The target was the bacterial mRNA interferase HigB: MRVIAKKTLQNFWEKFPNSKQQLLSWYQVFDKNNFDNSNAVKAVFGSADFIGNNKVIFNICGNHYRLIVKINYTTQIVYILFVGTHSEYDNLKNIKTL

The starting design was an 83-residue minibinder: RNLTKREVNSLTNAIKKQLPNIDPKLVEQIINAMKKAAKKAGKGASAAKIMKLFFDILESEGIEMDDAEEMVVAEEFTAVLMA

Computed backbone of the complex, before any changes:
Amino acid sequence: MRVIAKKTLQNFWEKFPNSKQQLLSWYQVFDKNNFDNSNAVKAVFGSADFIGNNKVIFNICGNHYRLIVKINYTTQIVYILFVGTHSEYDNLKNIKTL
Amino acid sequence: RNLTKREVNSLTNAIKKQLPNIDPKLVEQIINAMKKAAKKAGKGASAAKIMKLFFDILESEGIEMDDAEEMVVAEEFTAVLMA
């Protein structure tokens, strides 16, 4: 899948270096694979939270960081909507409007 | 697949509207890459195949976009391919 944008992840792990290994691992899985549907994503990322409208929350480094994406399965594109600490995620007012 | 004149105009107008400061020459290069990708993918090709070829052509031709431009362009081309 095409991940838009990798730079968003790079900027984040430059600020939070302990997130780099798991964010890069997440990126490489999506970069190297296509996924036909949400069940295929869930099979690889069992703890992913599917919040509707093709938006997915990934836990990075356990509870430390959150990654929110939107996936288009027809075009095989992943849009990064949010990456942040658990605290920054808790301060989001409406993740459904991202 | 051959992008129609209507589709090309719709893409051009939508990109310029969302990115009012974008270089018109960059828009022309992006639209030409879209046309090449659709044609190269062949008749009946999937939206996924066309989109992959589009980004491959941008890379091979040295056409660079910032993150905001890439997001808008990908969304607008997706809307046309899924219509």

The site on HigB ran from strand residues Arg2, Ile4, Ile77 and Tyr79 to the loop bearing Thr74 and Thr75. The binder's third helix met that loop and reached toward Arg2, while its fourth lay across the site from Ala5 to Thr74. All structures here were predicted, and each outcome reflects a model's appraisal of the interface rather than a measurement. Each design was made from the best so far, the incumbent, and compared with it.

The first design was A48P + E70Y + M82F. Binder Ala48 had formed a backbone-to-backbone hydrogen bond with HigB's Thr74 and rested against its Thr75 and Gln76. Glu70 had paired with target Arg2 and touched Ile4, and Met82 had lain against target Thr74. The variant ranked far worse, with no reliable placement on HigB. Proline has no amide hydrogen to donate and tyrosine cannot form a salt bridge, so either could have contributed.

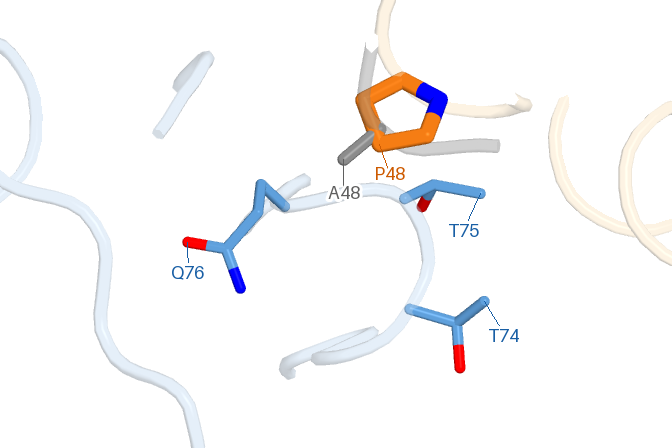
A48P near HigB's Thr74, Thr75 and Gln76, with the old side chain gray, the new one orange and target residues blue. Here and below, any dashes link polar atoms that lie close in one sampled model; a bond that most other predictions lack is treated as absent in the text.

In A47Q + A48P + F55L, the swap at Ala48 was joined by one at Ala47, which had grazed target Thr74 and Thr75, and one at Phe55, which had covered target Arg2. This design underperformed badly in silico and could not be positioned with confidence. Proline at 48 was again a suspect, as was the loss of the ring at 55.

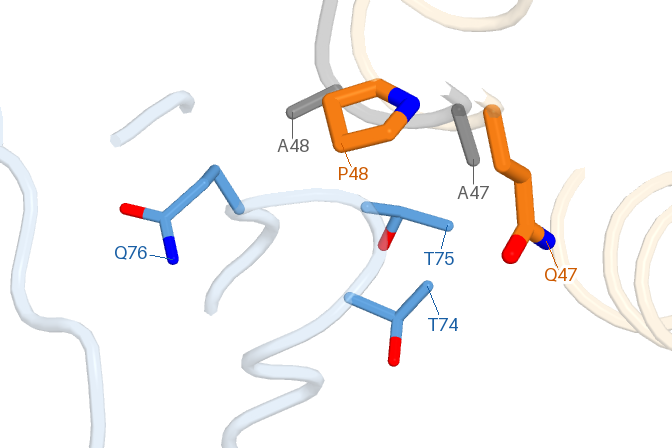
A48P and A47Q beside HigB's Thr74, Thr75 and Gln76.

E70L replaced only the glutamate that had paired with HigB's Arg2 and touched its Ile4. It ranked worse. The leucine scarcely reached Ile4, and the salt bridge was gone. Binder Met51 gained contact with target Thr75, and Phe55 with target Ile4 and Ile77, but this extra packing apparently could not replace the charge pair.

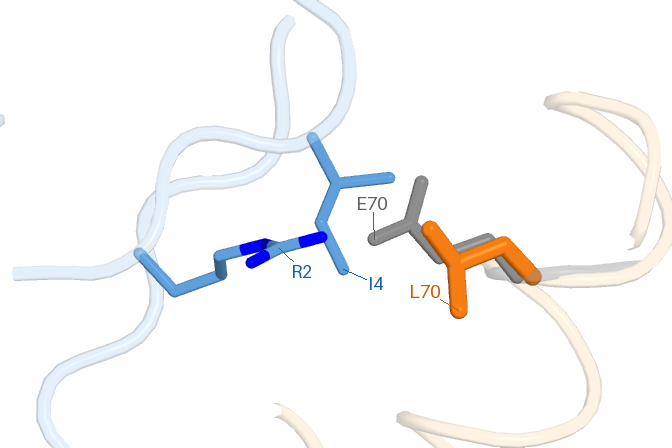
E70L with HigB's Arg2 and Ile4.

A74I enlarged an alanine that had sat against target Tyr79. The result underperformed the incumbent. Isoleucine packed on HigB's Ile4 and Ile77 instead, and binder Glu75 lost its contact with Tyr79. Even among hydrophobic neighbours, the branched side chain probably held the helix away from the tyrosine.

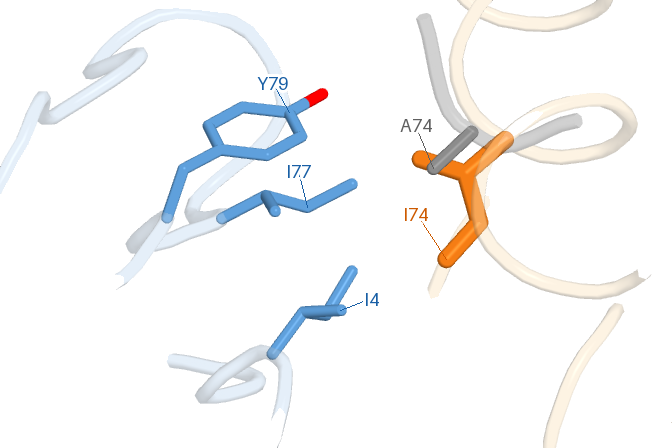
A74I among HigB's Ile4, Ile77 and Tyr79.

A48P + E70D + T78I altered the backbone link to target Thr74, the salt bridge to target Arg2, and a threonine that had touched target Thr75. It ranked far worse, and no dependable complex emerged. Every design containing Pro48 had now done so, though always alongside other swaps, here a shorter acid and the loss of a hydroxyl.

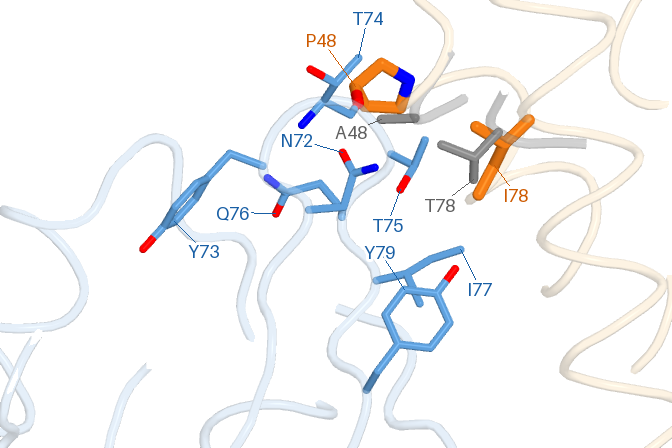
T78I and A48P around HigB's Asn72, Thr74, Thr75 and Tyr79.

Next came A47P + F55Y + M82E. Ala47 had been at the fringe of HigB's threonine loop, Phe55 against its Arg2 and Met82 against its Thr74. The combination outperformed the starting design in silico and became the incumbent. Pro47 packed on Thr74, Tyr55 stayed on Arg2, and Glu82 kept the Thr74 contact while hydrogen bonding to target Asn72. Binder Met51 now touched target Thr75, and Thr78 formed a hydrogen bond with it. A closer fit around the loop was a plausible cause, although no single swap could be credited.

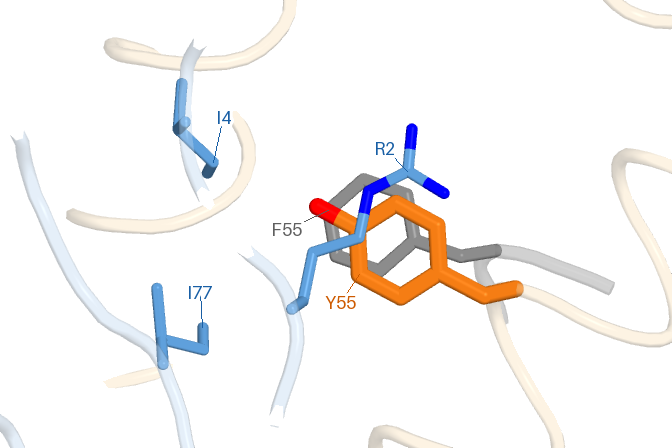
F55Y beside HigB's Arg2, Ile4 and Ile77.

A37G + Y55F + T78S changed an alanine with no lasting target contact, the tyrosine on HigB's Arg2 and the threonine bonded to its Thr75. The ranking was essentially unchanged, and the incumbent stayed. Phe55 and Ser78 preserved those contacts, and binder Glu75 gained a backbone hydrogen bond with target Tyr79. The swaps may each have been neutral, or may have offset one another.

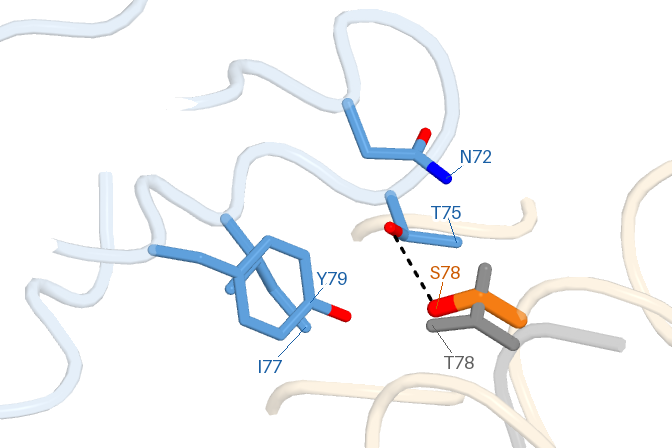
T78S with HigB's Asn72, Thr75, Ile77 and Tyr79.

L19A + E59D + E64K involved two loop residues and one in the third helix, none in steady contact with HigB. This design ranked better, and all three swaps were carried forward. The new residues made no steady target contact either, so the interface did not explain the gain.

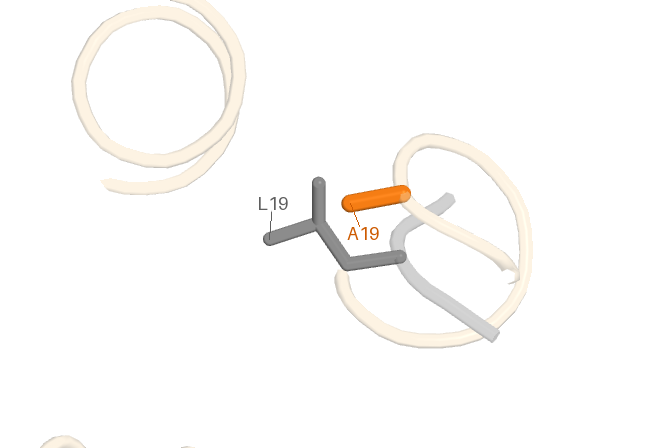
L19A, with no target residue close enough to be drawn.

Q29K put a positive charge on the second helix, where glutamine had no persistent contact with the target. It performed on a par with the incumbent and was not kept. The lysine also stayed clear of HigB, although binder Met71 picked up a contact with target Ile4.

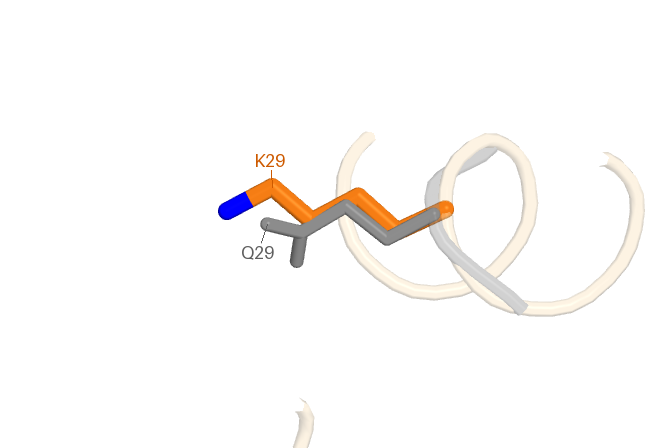
Q29K, with no HigB residue near enough to show.

Y55G removed the ring that had lain against target Arg2. The design underperformed by a wide margin. Glycine hardly touched the arginine, and the hydrogen bonds from binder Thr78 to target Thr75 and from Glu82 to target Asn72 disappeared. New ones, from Asp67 to HigB's Thr8 and from Glu82 to its Thr74, did not compensate. An aromatic face suits arginine's flat, charged end, and glycine probably forfeited that support while also loosening the helix.

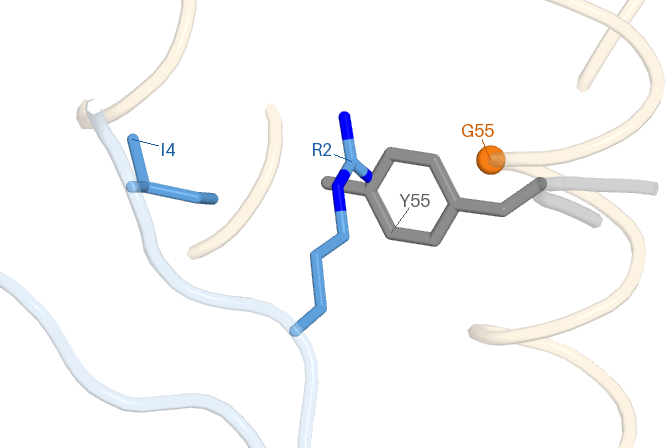
Y55G with HigB's Arg2 and Ile4.

T4S trimmed a loop threonine near the binder's N-terminus that had not engaged HigB. The ranking held level, and the swap was set aside. Serine likewise made no steady target contact.

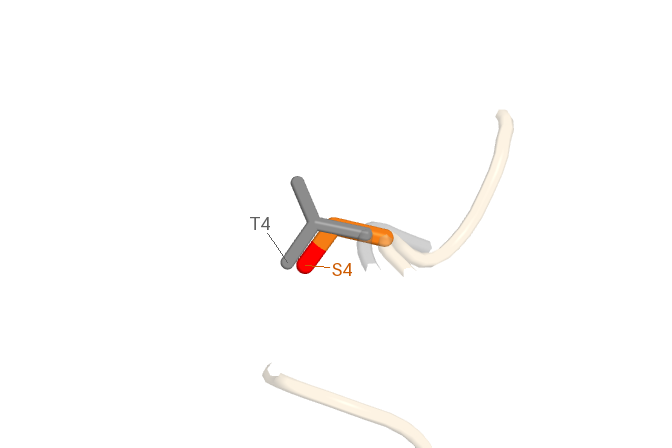
T4S, with no target residue within drawing range.

E70D + A74R + E82D shortened the acids bonded to target Arg2 and Asn72 and replaced the alanine against target Tyr79. It ranked far worse, leaving the binder's position uncertain. The aspartates may have fallen short of their partners, and arginine may have been too bulky at 74, but these effects could not be separated.

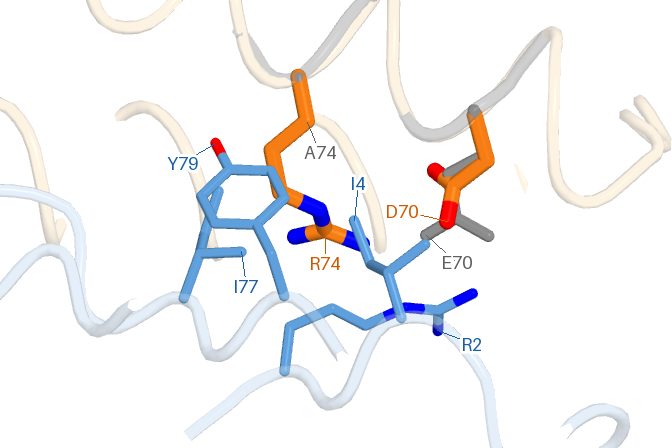
A74R and E70D laid onto the earlier design's pose, near HigB's Arg2, Ile4, Ile77 and Tyr79.

L53N made a third-helix leucine polar at a position without steady target contact. It neither outperformed nor underperformed, and the incumbent remained. The asparagine formed no lasting contact with HigB.

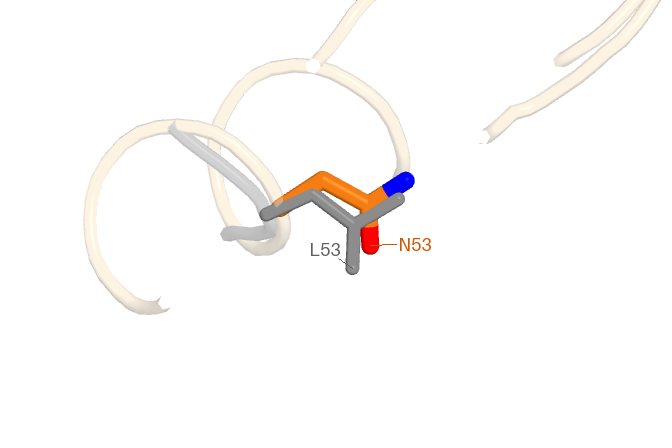
L53N, with no HigB residue close enough to appear.

In P47L + M71L + A74Y, the proline had packed on target Thr74, and both the methionine and the alanine on target Tyr79. The variant ranked far worse. The binder shifted, with Leu47 brushing HigB's Thr8 and Leu71 only skimming its Arg2, Ile4 and Tyr79. The new tyrosine packed on target Ile4, Tyr79 and Ile80 and hydrogen bonded to the backbone of Ile4, Ala5 and Ile80. Meanwhile binder Ala48 lost its backbone bond, Met51 its contact with target Ile77, and Glu70 its salt bridge. The large ring seemed to find its partners at the expense of the original anchors, though the other swaps may have shared the blame.

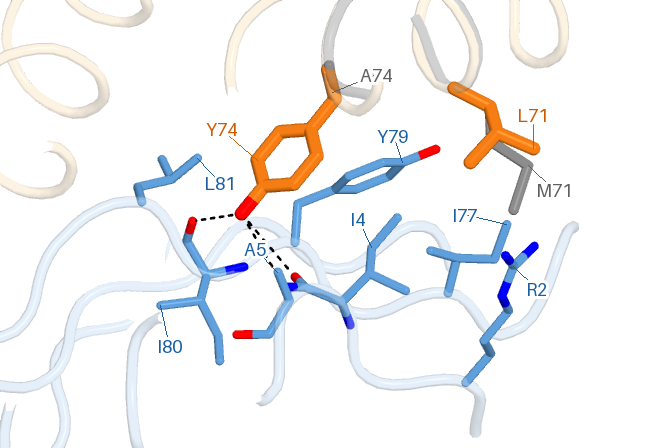
A74Y and M71L, with the old binder laid onto the new pose, near HigB's Ile4, Ala5, Tyr79 and Ile80.

E82M restored methionine where glutamate had bonded to target Asn72 and touched Thr74. It ranked about the same and was not adopted. Methionine kept the packing without the hydrogen bond, suggesting that this bond added little.

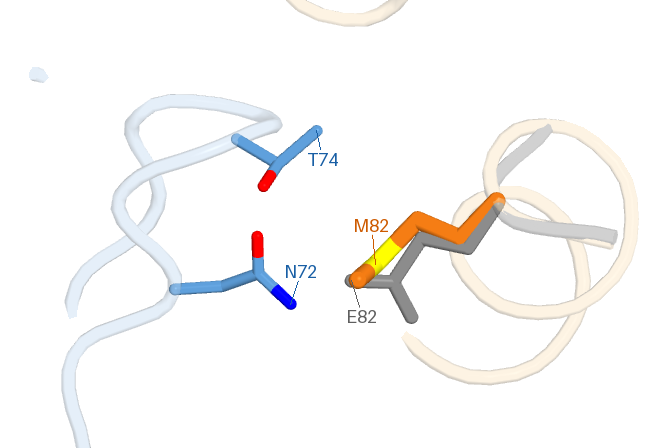
E82M beside HigB's Asn72 and Thr74.

Y55N + D67E + E70K changed both partners of target Arg2, along with an aspartate that had touched target Ala5. The design underperformed severely, and no trustworthy arrangement was predicted. Losing the ring while bringing a positive charge toward the arginine was a likely cause, though neither was isolated here.

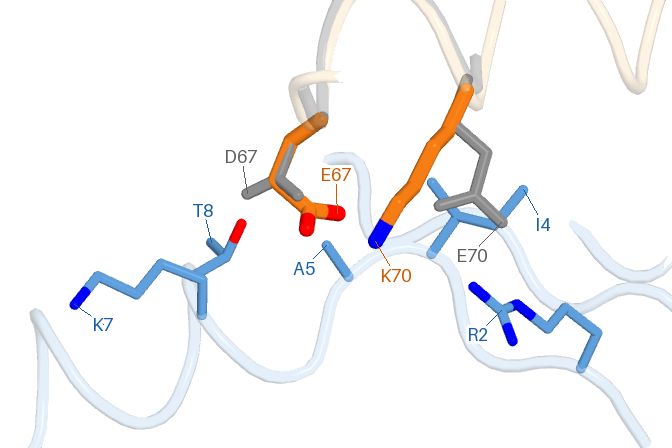
D67E and E70K laid onto the earlier design's pose, near HigB's Arg2, Ile4, Ala5 and Thr8.

T78S, this time alone, removed a methyl group from the residue that had packed on and bonded to target Thr75. It outperformed the incumbent and took its place. Serine kept both interactions, binder Met71 gained contact with target Ile4, and Ala74 and Glu75 formed backbone hydrogen bonds with target Tyr79. The smaller side chain may have let the fourth helix settle closer. The same swap had brought no net gain alongside A37G + Y55F, so its benefit apparently depended on context.

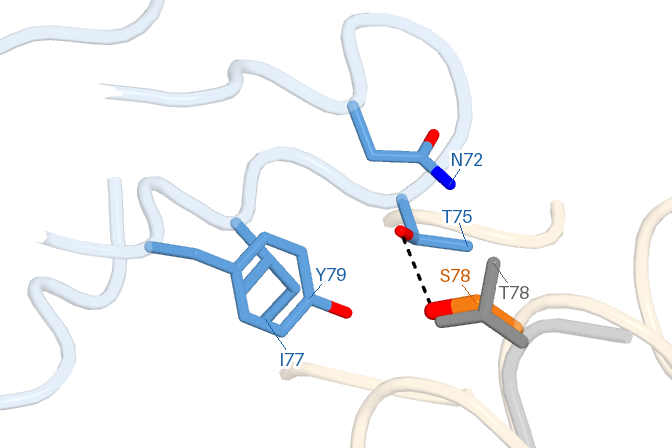
T78S near HigB's Asn72, Thr75, Ile77 and Tyr79.

A74Y on its own replaced the alanine that now both packed on target Tyr79 and bonded to it through the backbone. It ranked far worse. The ring contacted HigB's Ile4, Ile77 and Tyr79, but the backbone bond was lost, as were binder Glu70's salt bridge and the packing of Met71 on Ile4 and Glu75 on Tyr79. Binder Asp59 paired with target Arg2 instead, and Asp67 bonded to target Thr8. As with isoleucine, bulk at 74 appeared to unseat the helix.

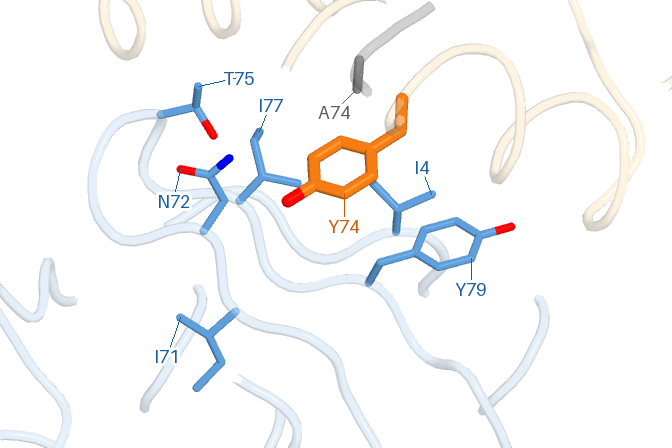
A74Y among HigB's Ile4, Thr75, Ile77 and Tyr79.

D67S + E70K + A74F altered the residues that had met target Ala5, Arg2 and Tyr79, respectively. This design underperformed greatly in silico. The binder moved, and Phe74 packed on HigB's Ile4, Ile77 and Tyr79, while Ser67 and Lys70 made only glancing contacts. Crowding at 74 and the loss of the salt bridge probably both contributed.

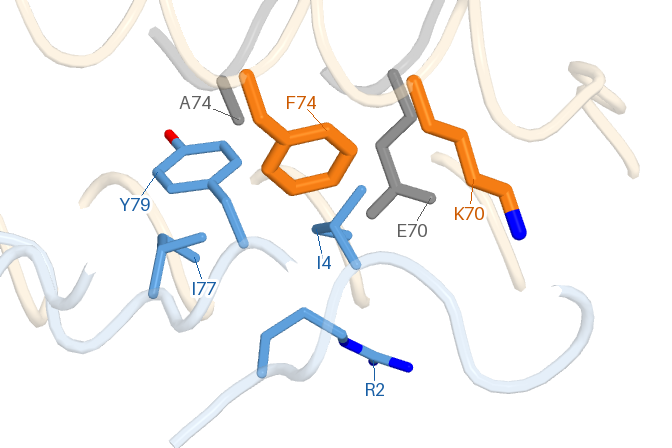
A74F and E70K with HigB's Arg2, Ile4, Ile77 and Tyr79.

The best design overall carried L19A + A47P + F55Y + E59D + E64K + T78S + M82E. It ranked far better than the start, and its confidently predicted interface also included a salt bridge between binder Glu75 and target Lys70.

Its sequence was: RNLTKREVNSLTNAIKKQAPNIDPKLVEQIINAMKKAAKKAGKGASPAKIMKLFYDILDSEGIKMDDAEEMVVAEEFSAVLEA

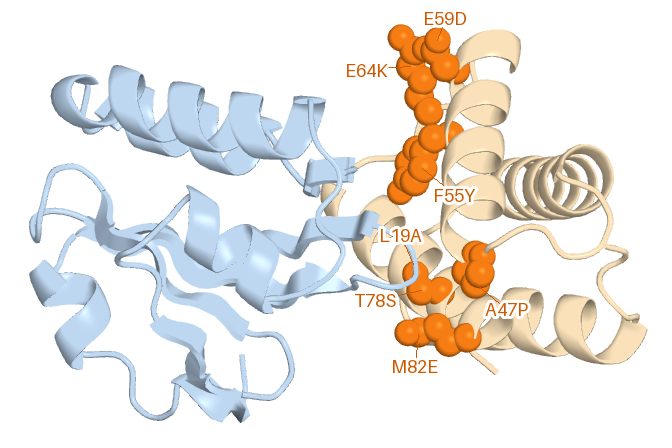
The whole final complex, with HigB pale blue, the binder pale orange and side chains that differ from the start as orange spheres.

Taken together, the predictions favored a binder that met HigB's Arg2 with glutamate at 70 and an aromatic ring, tyrosine or phenylalanine, at 55. They favored a small residue, alanine, at 74, allowing the fourth helix to lie close against target Tyr79 with Met71 and Glu75 alongside. At the target's threonine loop, the preferred arrangement had Pro47 and the backbone of Ala48 on Thr74, Met51 across Thr75 and Ile77, and a small hydroxyl side chain, best serine, at 78. Position 82 accepted either glutamate or methionine. The changes to avoid were added bulk at 74, glycine at 55, loss of the acid at 70 and, on the weaker evidence of combined swaps, proline at 48 or aspartate at 70. New contacts did not improve predicted binding when they came at the cost of the anchors on HigB's Arg2 and Tyr79.